Scientist: The target is dihydroneopterin aldolase from Rhodospirillales, and its site consists mainly of loops and a short helical stretch.

The target sequence: MRISEATLVLRGFEVQASIGIHDFEKAAPQRLLIDIELTLNSAARPEADHIDHVVDYDFLRTETAKLLTARHYELQETLCHDIAEFCLARSEVRHVSVYSRKPDVYPDCESVGFRLMASK

The starting minibinder, 67 residues long: MSELERVKAKLERAKRKKAFHAEMLNAYANSENGDDPEELARAAGLYQEFVDYIAILEAEIRELEAQ

Here is the predicted structure of the unmutated complex.
Amino acid sequence: MRISEATLVLRGFEVQASIGIHDFEKAAPQRLLIDIELTLNSAARPEADHIDHVVDYDFLRTETAKLLTARHYELQETLCHDIAEFCLARSEVRHVSVYSRKPDVYPDCESVGFRLMASK
Amino acid sequence: MSELERVKAKLERAKRKKAFHAEMLNAYANSENGDDPEELARAAGLYQEFVDYIAILEAEIRELEAQ
């Protein structure tokens, strides 16, 4: 078996976020759902193939929470960009996909969101 | 899941989202500079969208239950 790609997935991470362009959005936090997918570097040797992909799932959650606690975000785009940056700063990460969405904005759709994909 | 069950689930979600918008409007109105008429109108308009959507779902449920 040859592994062509390995992806670490955090899906549906629910947070209370201070986010939005409107002053009433600045007065109260709202639910935000975040998906992060990290495509990892693979390591292989001809004789043995031991891959230690210890990427702490808590790192994704704690670093995201730090971003959201540090400031109000006006745009989901900016938050996704900042999340992608801290993910790509890790040497084991080759690609990142970040999808952020507000599930409570409108009555007739599940959510309004932004997704970006980035690589080194 | 039946059509009636799907519409009832939509109704419960819409009610929960409406409650959040009511909370958000209240938080803004009580904030230090929460007196901008355009912001209040925008927040109230979003709340009204939920009121209207809920009324549509409630009418749909009544019709389905009458079958």
């Amino acid at each position: 078996m040859r592994i062509s790609e390995a992806t670490l997935v955090l899906r549906g991470f629910e947070v209370q976020a201070s986010i939005g362009i409107h002053d009433f959005e600045k007065a109260a936090p709202q639910r935000l759902l975040i998906d992060i997918e990290l495509t990892l570097n693979s390591a292989a040797r001809p004789e043995a193939d031991h891959i230690d992909h210890v990427v702490d799932y808590d790192f994704l959650r704690t670093e995201t929470a730090k971003l959201l606690t540090a400031r109000h975000y006006e745009l989901q785009e900016t938050l996704c960009h900042d999340i992608a940056e801290f993910c790509l700063a890790r040497s084991e990460v080759r690609h990142v996909s970040v999808y952020s969405r507000k599930p409570d904005v409108y009555p007739d759709c599940e959510s309004v969101g932004f997704r970006l994909m980035a690589s080194k | 899941m039946s059509e009636l069950e799907r519409v009832k689930a939509k109704l419960e979600r819409a009610k929960r989202k409406k409650a959040f918008h009511a909370e958000m409007l209240n938080a803004y109105a009580n904030s230090e500079n929460g007196d901008d008429p355009e912001e209040l109108a925008r927040a109230a308009g979003l709340y009204q969208e939920f009121v209207d959507y809920i009324a549509i779902l409630e009418a749909e449920i009544r019709e389905l239950e009458a079958q």

How do they meet?

Colleague: Two binder helices cover two target segments, His22 to Gln30 and Pro103 to Glu110. Every structure and binding effect here is computed, not measured.

Scientist: Binder Tyr53, in helix 2, rests against target Pro107 and Asp108. What does Tyr53→Leu do?

Colleague: The predicted effect is strongly negative. Leucine keeps Pro107 but loses Asp108, and binder Lys17 loses its hydrogen bond to the target's Cys109 backbone. Leucine probably lacks the reach to cover this loop.

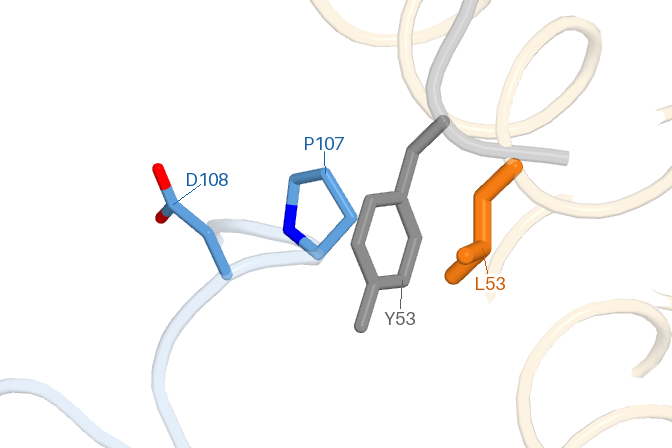
Tyr53→Leu beside target Pro107 and Asp108, with the old side chain gray, the new one orange and target residues blue. These views use one predicted model apiece and draw its polar contacts as dashes; the text goes by what most predictions agree on, which may be fewer bonds.

Scientist: And Ala43→Phe, where helix 2 meets target Phe24?

Colleague: It ranks lower. The new ring finds no stable contact, and binder Leu46 also loses Phe24. The space seems to suit a small residue.

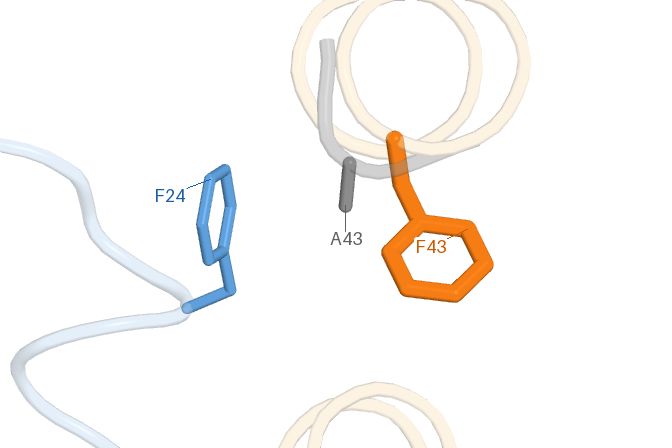
Ala43→Phe beside target Phe24.

Scientist: Binder Ala14, in helix 1, has no lasting target contact. What about Ala14→Val?

Colleague: It comes out ahead in the prediction and becomes the baseline. Valine just grazes target Pro107, perhaps adding a little nonpolar cover, though so light a contact explains little.

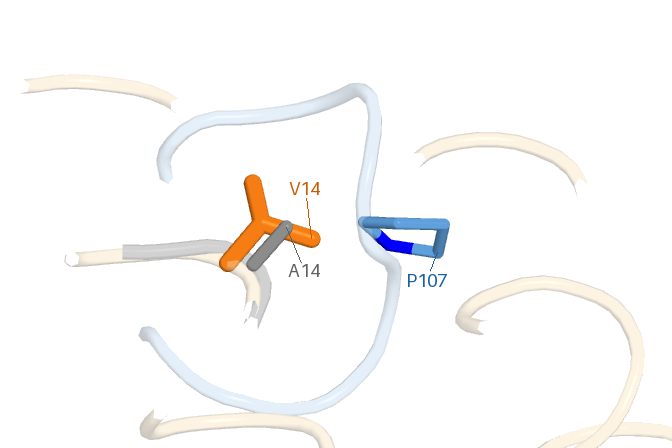
Ala14→Val near target Pro107.

Scientist: In helix 2, binder Phe50 lies against target Val105, Tyr106 and Pro107. How does Phe50→Tyr fare?

Colleague: It underperforms in silico. Tyrosine hydrogen-bonds to the target's Asp104 backbone but loses Val105. Accommodating the hydroxyl may cost more than the bond returns.

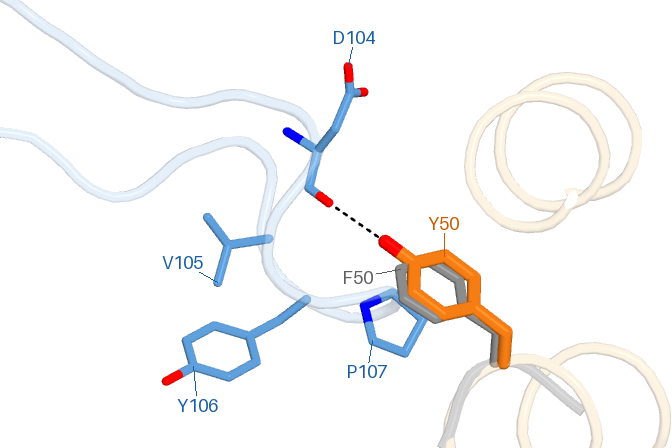
Phe50→Tyr with target Asp104 through Pro107.

Scientist: Suppose the tyrosine over target Pro107 and Asp108 grows, with Tyr53→Trp?

Colleague: That is expected to hurt. Tryptophan touches both residues too, so the contacts don't explain it; tyrosine's shape may simply fit better.

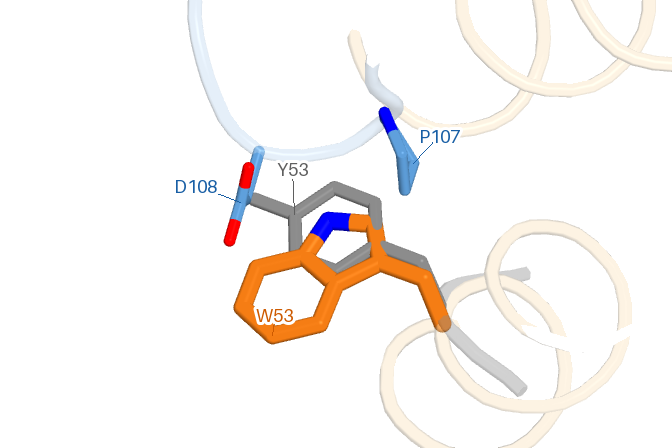
Tyr53→Trp beside target Pro107 and Asp108.

Scientist: Binder Tyr28, in helix 1, touches target Asp23, Phe24 and Ala27. What happens with Tyr28→His?

Colleague: It ranks lower. The smaller ring loses target Ala27, which apparently outweighs gains elsewhere: binder Lys17 bonds to the target's Tyr106 backbone, and binder Asn33 meets Asp23.

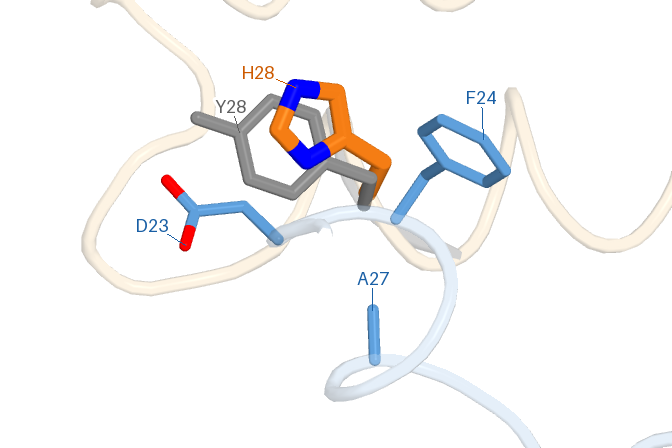
Tyr28→His with target Asp23, Phe24 and Ala27.

Scientist: Phe20→Asn replaces a helix 1 ring lying across target Pro29, Gln30 and Asp104. What is the effect?

Colleague: Negative, in the prediction. Asparagine hydrogen-bonds to Asp104 and binder Met24 picks up Gln30, but these probably cannot replace the ring's broad packing.

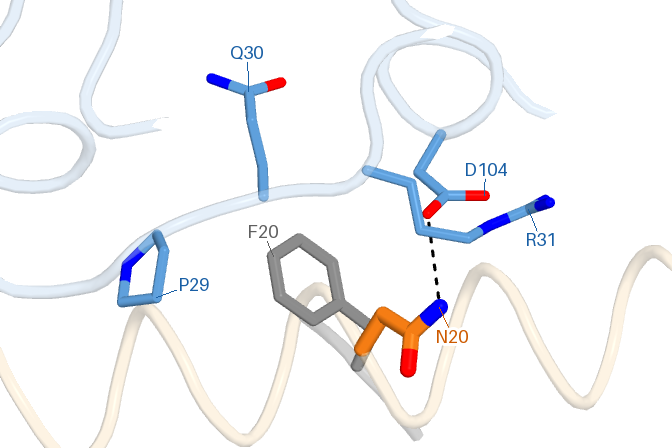
Phe20→Asn with target Pro29, Gln30, Arg31 and Asp104.

Scientist: Binder Arg42, in helix 2, leans on target His22 and Phe24. What if Arg42→Glu reverses its charge?

Colleague: This step outperforms the baseline in silico and is carried forward. Glutamate keeps both contacts, and binder Glu39 gains packing against Phe24, suggesting a closer local fit. Simple charge attraction is an uncertain explanation, since target Asp23 is also acidic.

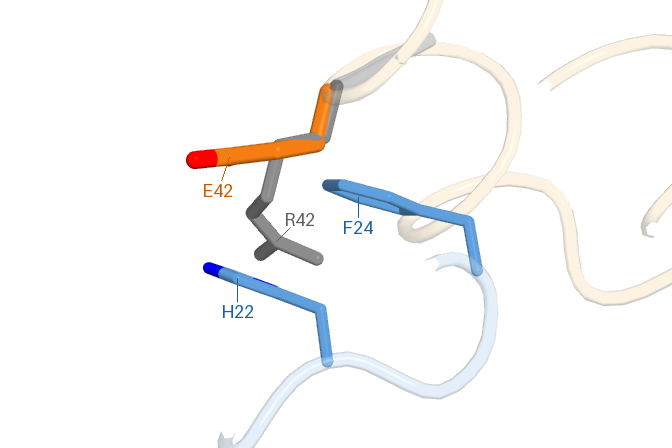
Arg42→Glu beside target His22 and Phe24.

Scientist: That Glu39, also in helix 2, contacts target His22, Asp23 and Phe24, hydrogen-bonding to the backbone of the latter two while sharing Asp23's charge. What about Glu39→Phe?

Colleague: It comes out far behind in the prediction. Phenylalanine touches only Phe24, binder Glu42 loses both its contacts, and binder Tyr28 loses target Ala27, although binder Lys17 gains the Tyr106 bond. Glutamate's backbone bonds likely anchor this region, outweighing any repulsion.

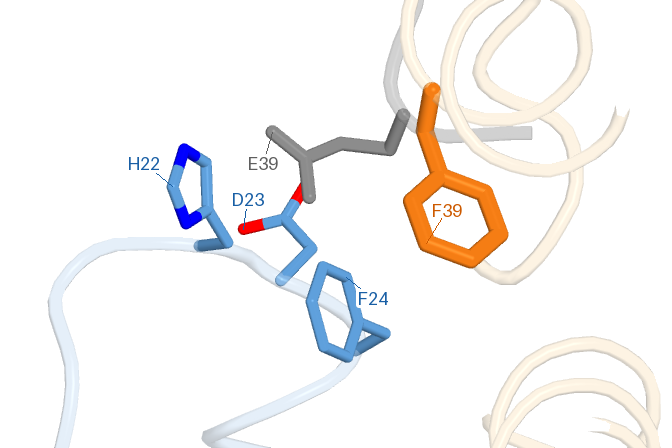
Glu39→Phe with target His22, Asp23 and Phe24.

Scientist: Binder Val14 only brushes target Pro107. How does Val14→Arg compare?

Colleague: It ranks lower. Arginine lies against Pro107 and bonds to its backbone, but binder Lys17 loses its Cys109 bond and sits near the like-charged target Arg31. The longer side chain may disturb that lysine.

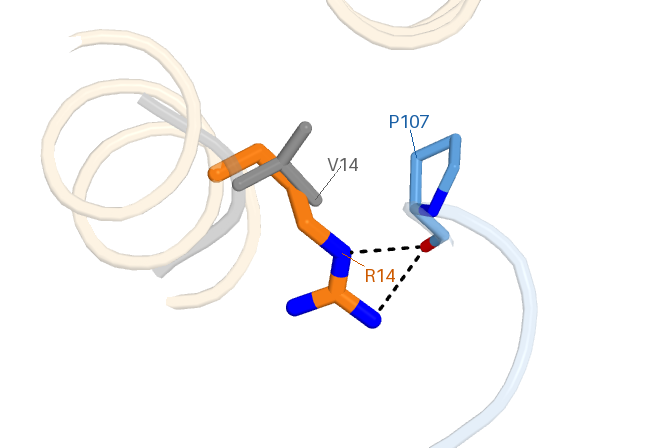
Val14→Arg near target Pro107.

Scientist: And Phe20→Gly, removing the ring from target Pro29, Gln30 and Asp104?

Colleague: The mutation is expected to hurt. Glycine holds no lasting contact. As with asparagine, lost packing is the likely cause, and glycine may also loosen the helix.

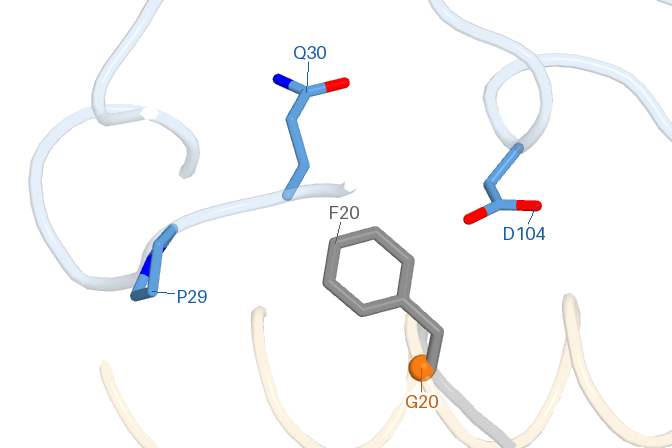
Phe20→Gly with target Pro29, Gln30 and Asp104.

Scientist: Binder Glu42 sits against target His22 and Phe24. What does Glu42→Asn give?

Colleague: A negative predicted effect. Asparagine only skims those residues, probably because it is too short.

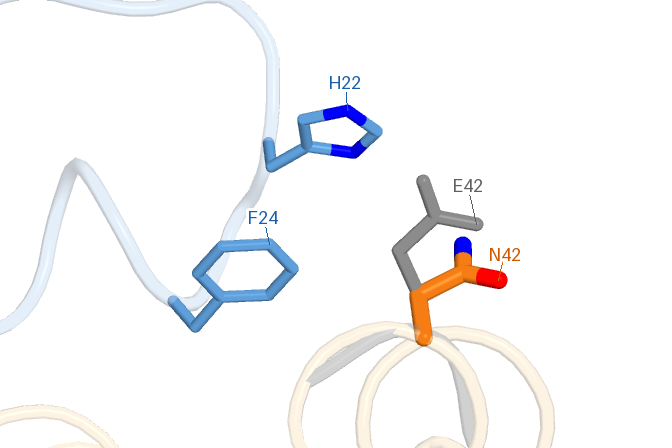
Glu42→Asn beside target His22 and Phe24.

Scientist: Phe50→His changes the ring on target Val105, Tyr106 and Pro107. Where does it rank?

Colleague: Higher, so it joins the baseline. Histidine keeps Tyr106 and Pro107, binder His21 takes over the packing against Val105, and binder Lys17 bonds to the Tyr106 backbone. A smaller ring may let these neighbors settle against the loop.

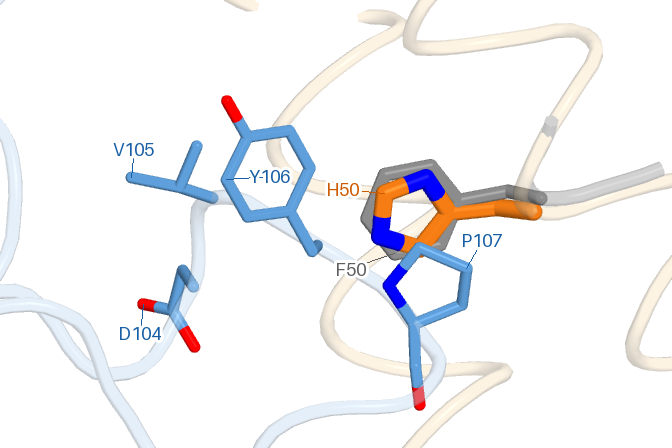
Phe50→His with target Asp104 through Pro107.

Scientist: What about Lys10→Arg, at a helix 1 position without stable target contact?

Colleague: The predicted effect is about neutral, so the baseline keeps lysine. Arginine doesn't engage the target either, which is presumably why.

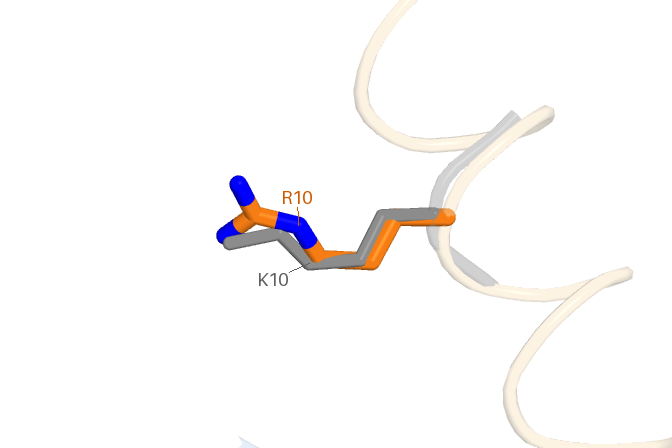
Lys10→Arg, with no target residue near enough to draw.

Scientist: Binder His50 now rests on target Tyr106 and Pro107. What follows from His50→Tyr?

Colleague: It underperforms by a wide margin in silico. Tyrosine again bonds to the target's Asp104 backbone, but binder Lys17 loses its Tyr106 bond and binder His21 its Val105 packing. That fits the idea that a longer side chain crowds this spot.

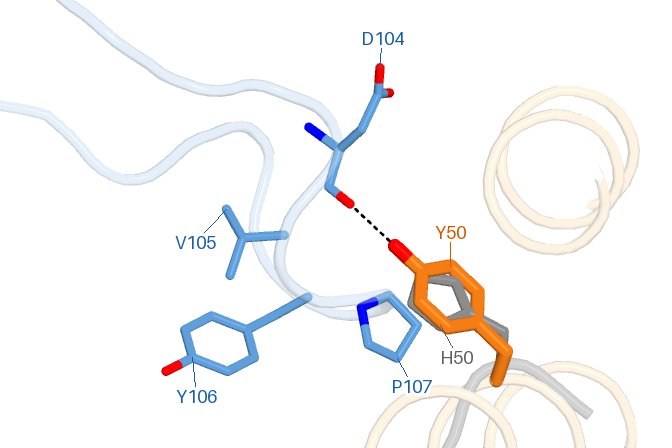
His50→Tyr with target Asp104 through Pro107.

Scientist: Binder Glu39 now hydrogen-bonds to target His22 as well as the Asp23 and Phe24 backbone. How does Glu39→Ala fare?

Colleague: It comes out behind in the prediction. Alanine loses those bonds and hardly reaches Asp23 or Phe24. Binder Glu42 trades its His22 packing for a hydrogen bond, and binder Met24 meets target Ala28, but neither seems to replace the anchor.

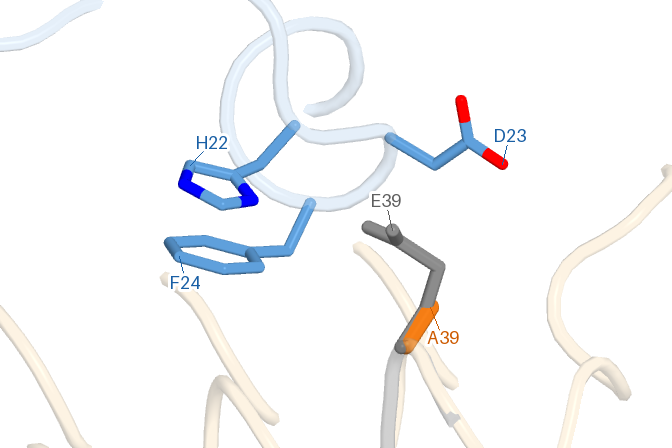
Glu39→Ala with target His22, Asp23 and Phe24.

Scientist: Which design ranks highest overall?

Colleague: The one carrying Ala14→Val, Arg42→Glu and Phe50→His. It ranks far above the start, with a confidently predicted interface.

Its sequence: MSELERVKAKLERVKRKKAFHAEMLNAYANSENGDDPEELAEAAGLYQEHVDYIAILEAEIRELEAQ

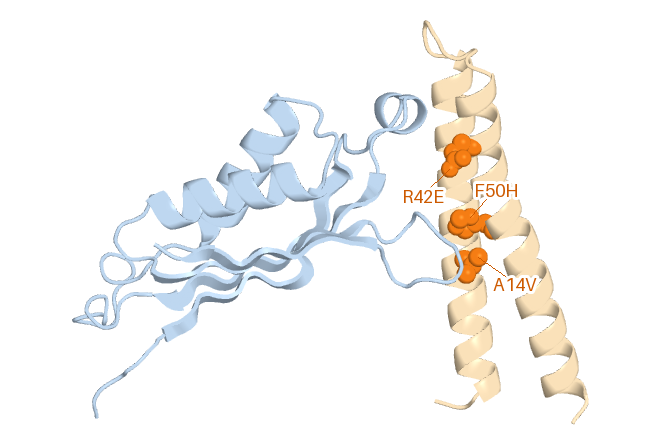
The final complex, with the target pale blue, the binder pale orange and side chains that differ from the start as orange spheres.

Scientist: So what does this target want from a binder?

Colleague: The predictions favor hydrogen bonds to its exposed backbone, surrounded by well-fitted rings. Around target Asp23 and Phe24, that means binder Glu39 as the anchor, Tyr28 for coverage, a small Ala43, and glutamate over arginine or asparagine at position 42.

Along the target loop from Pro103 to Cys109, binder Lys17 and His21 supply the modelled backbone bonds, though no mutation tests them directly. Around them, the preferred binder residues are a compact, nonpolar Val14, an aromatic Phe20, the small ring of His50, and Tyr53 over leucine or tryptophan.

The predictions argue against removing the glutamate anchor, shrinking the rings at binder positions 20, 28 and 53, or adding bulk at 43 and 50. A new hydrogen bond is not enough: binder Arg14, Asn20 and Tyr50 each make one, yet each gives up existing contacts and ranks lower.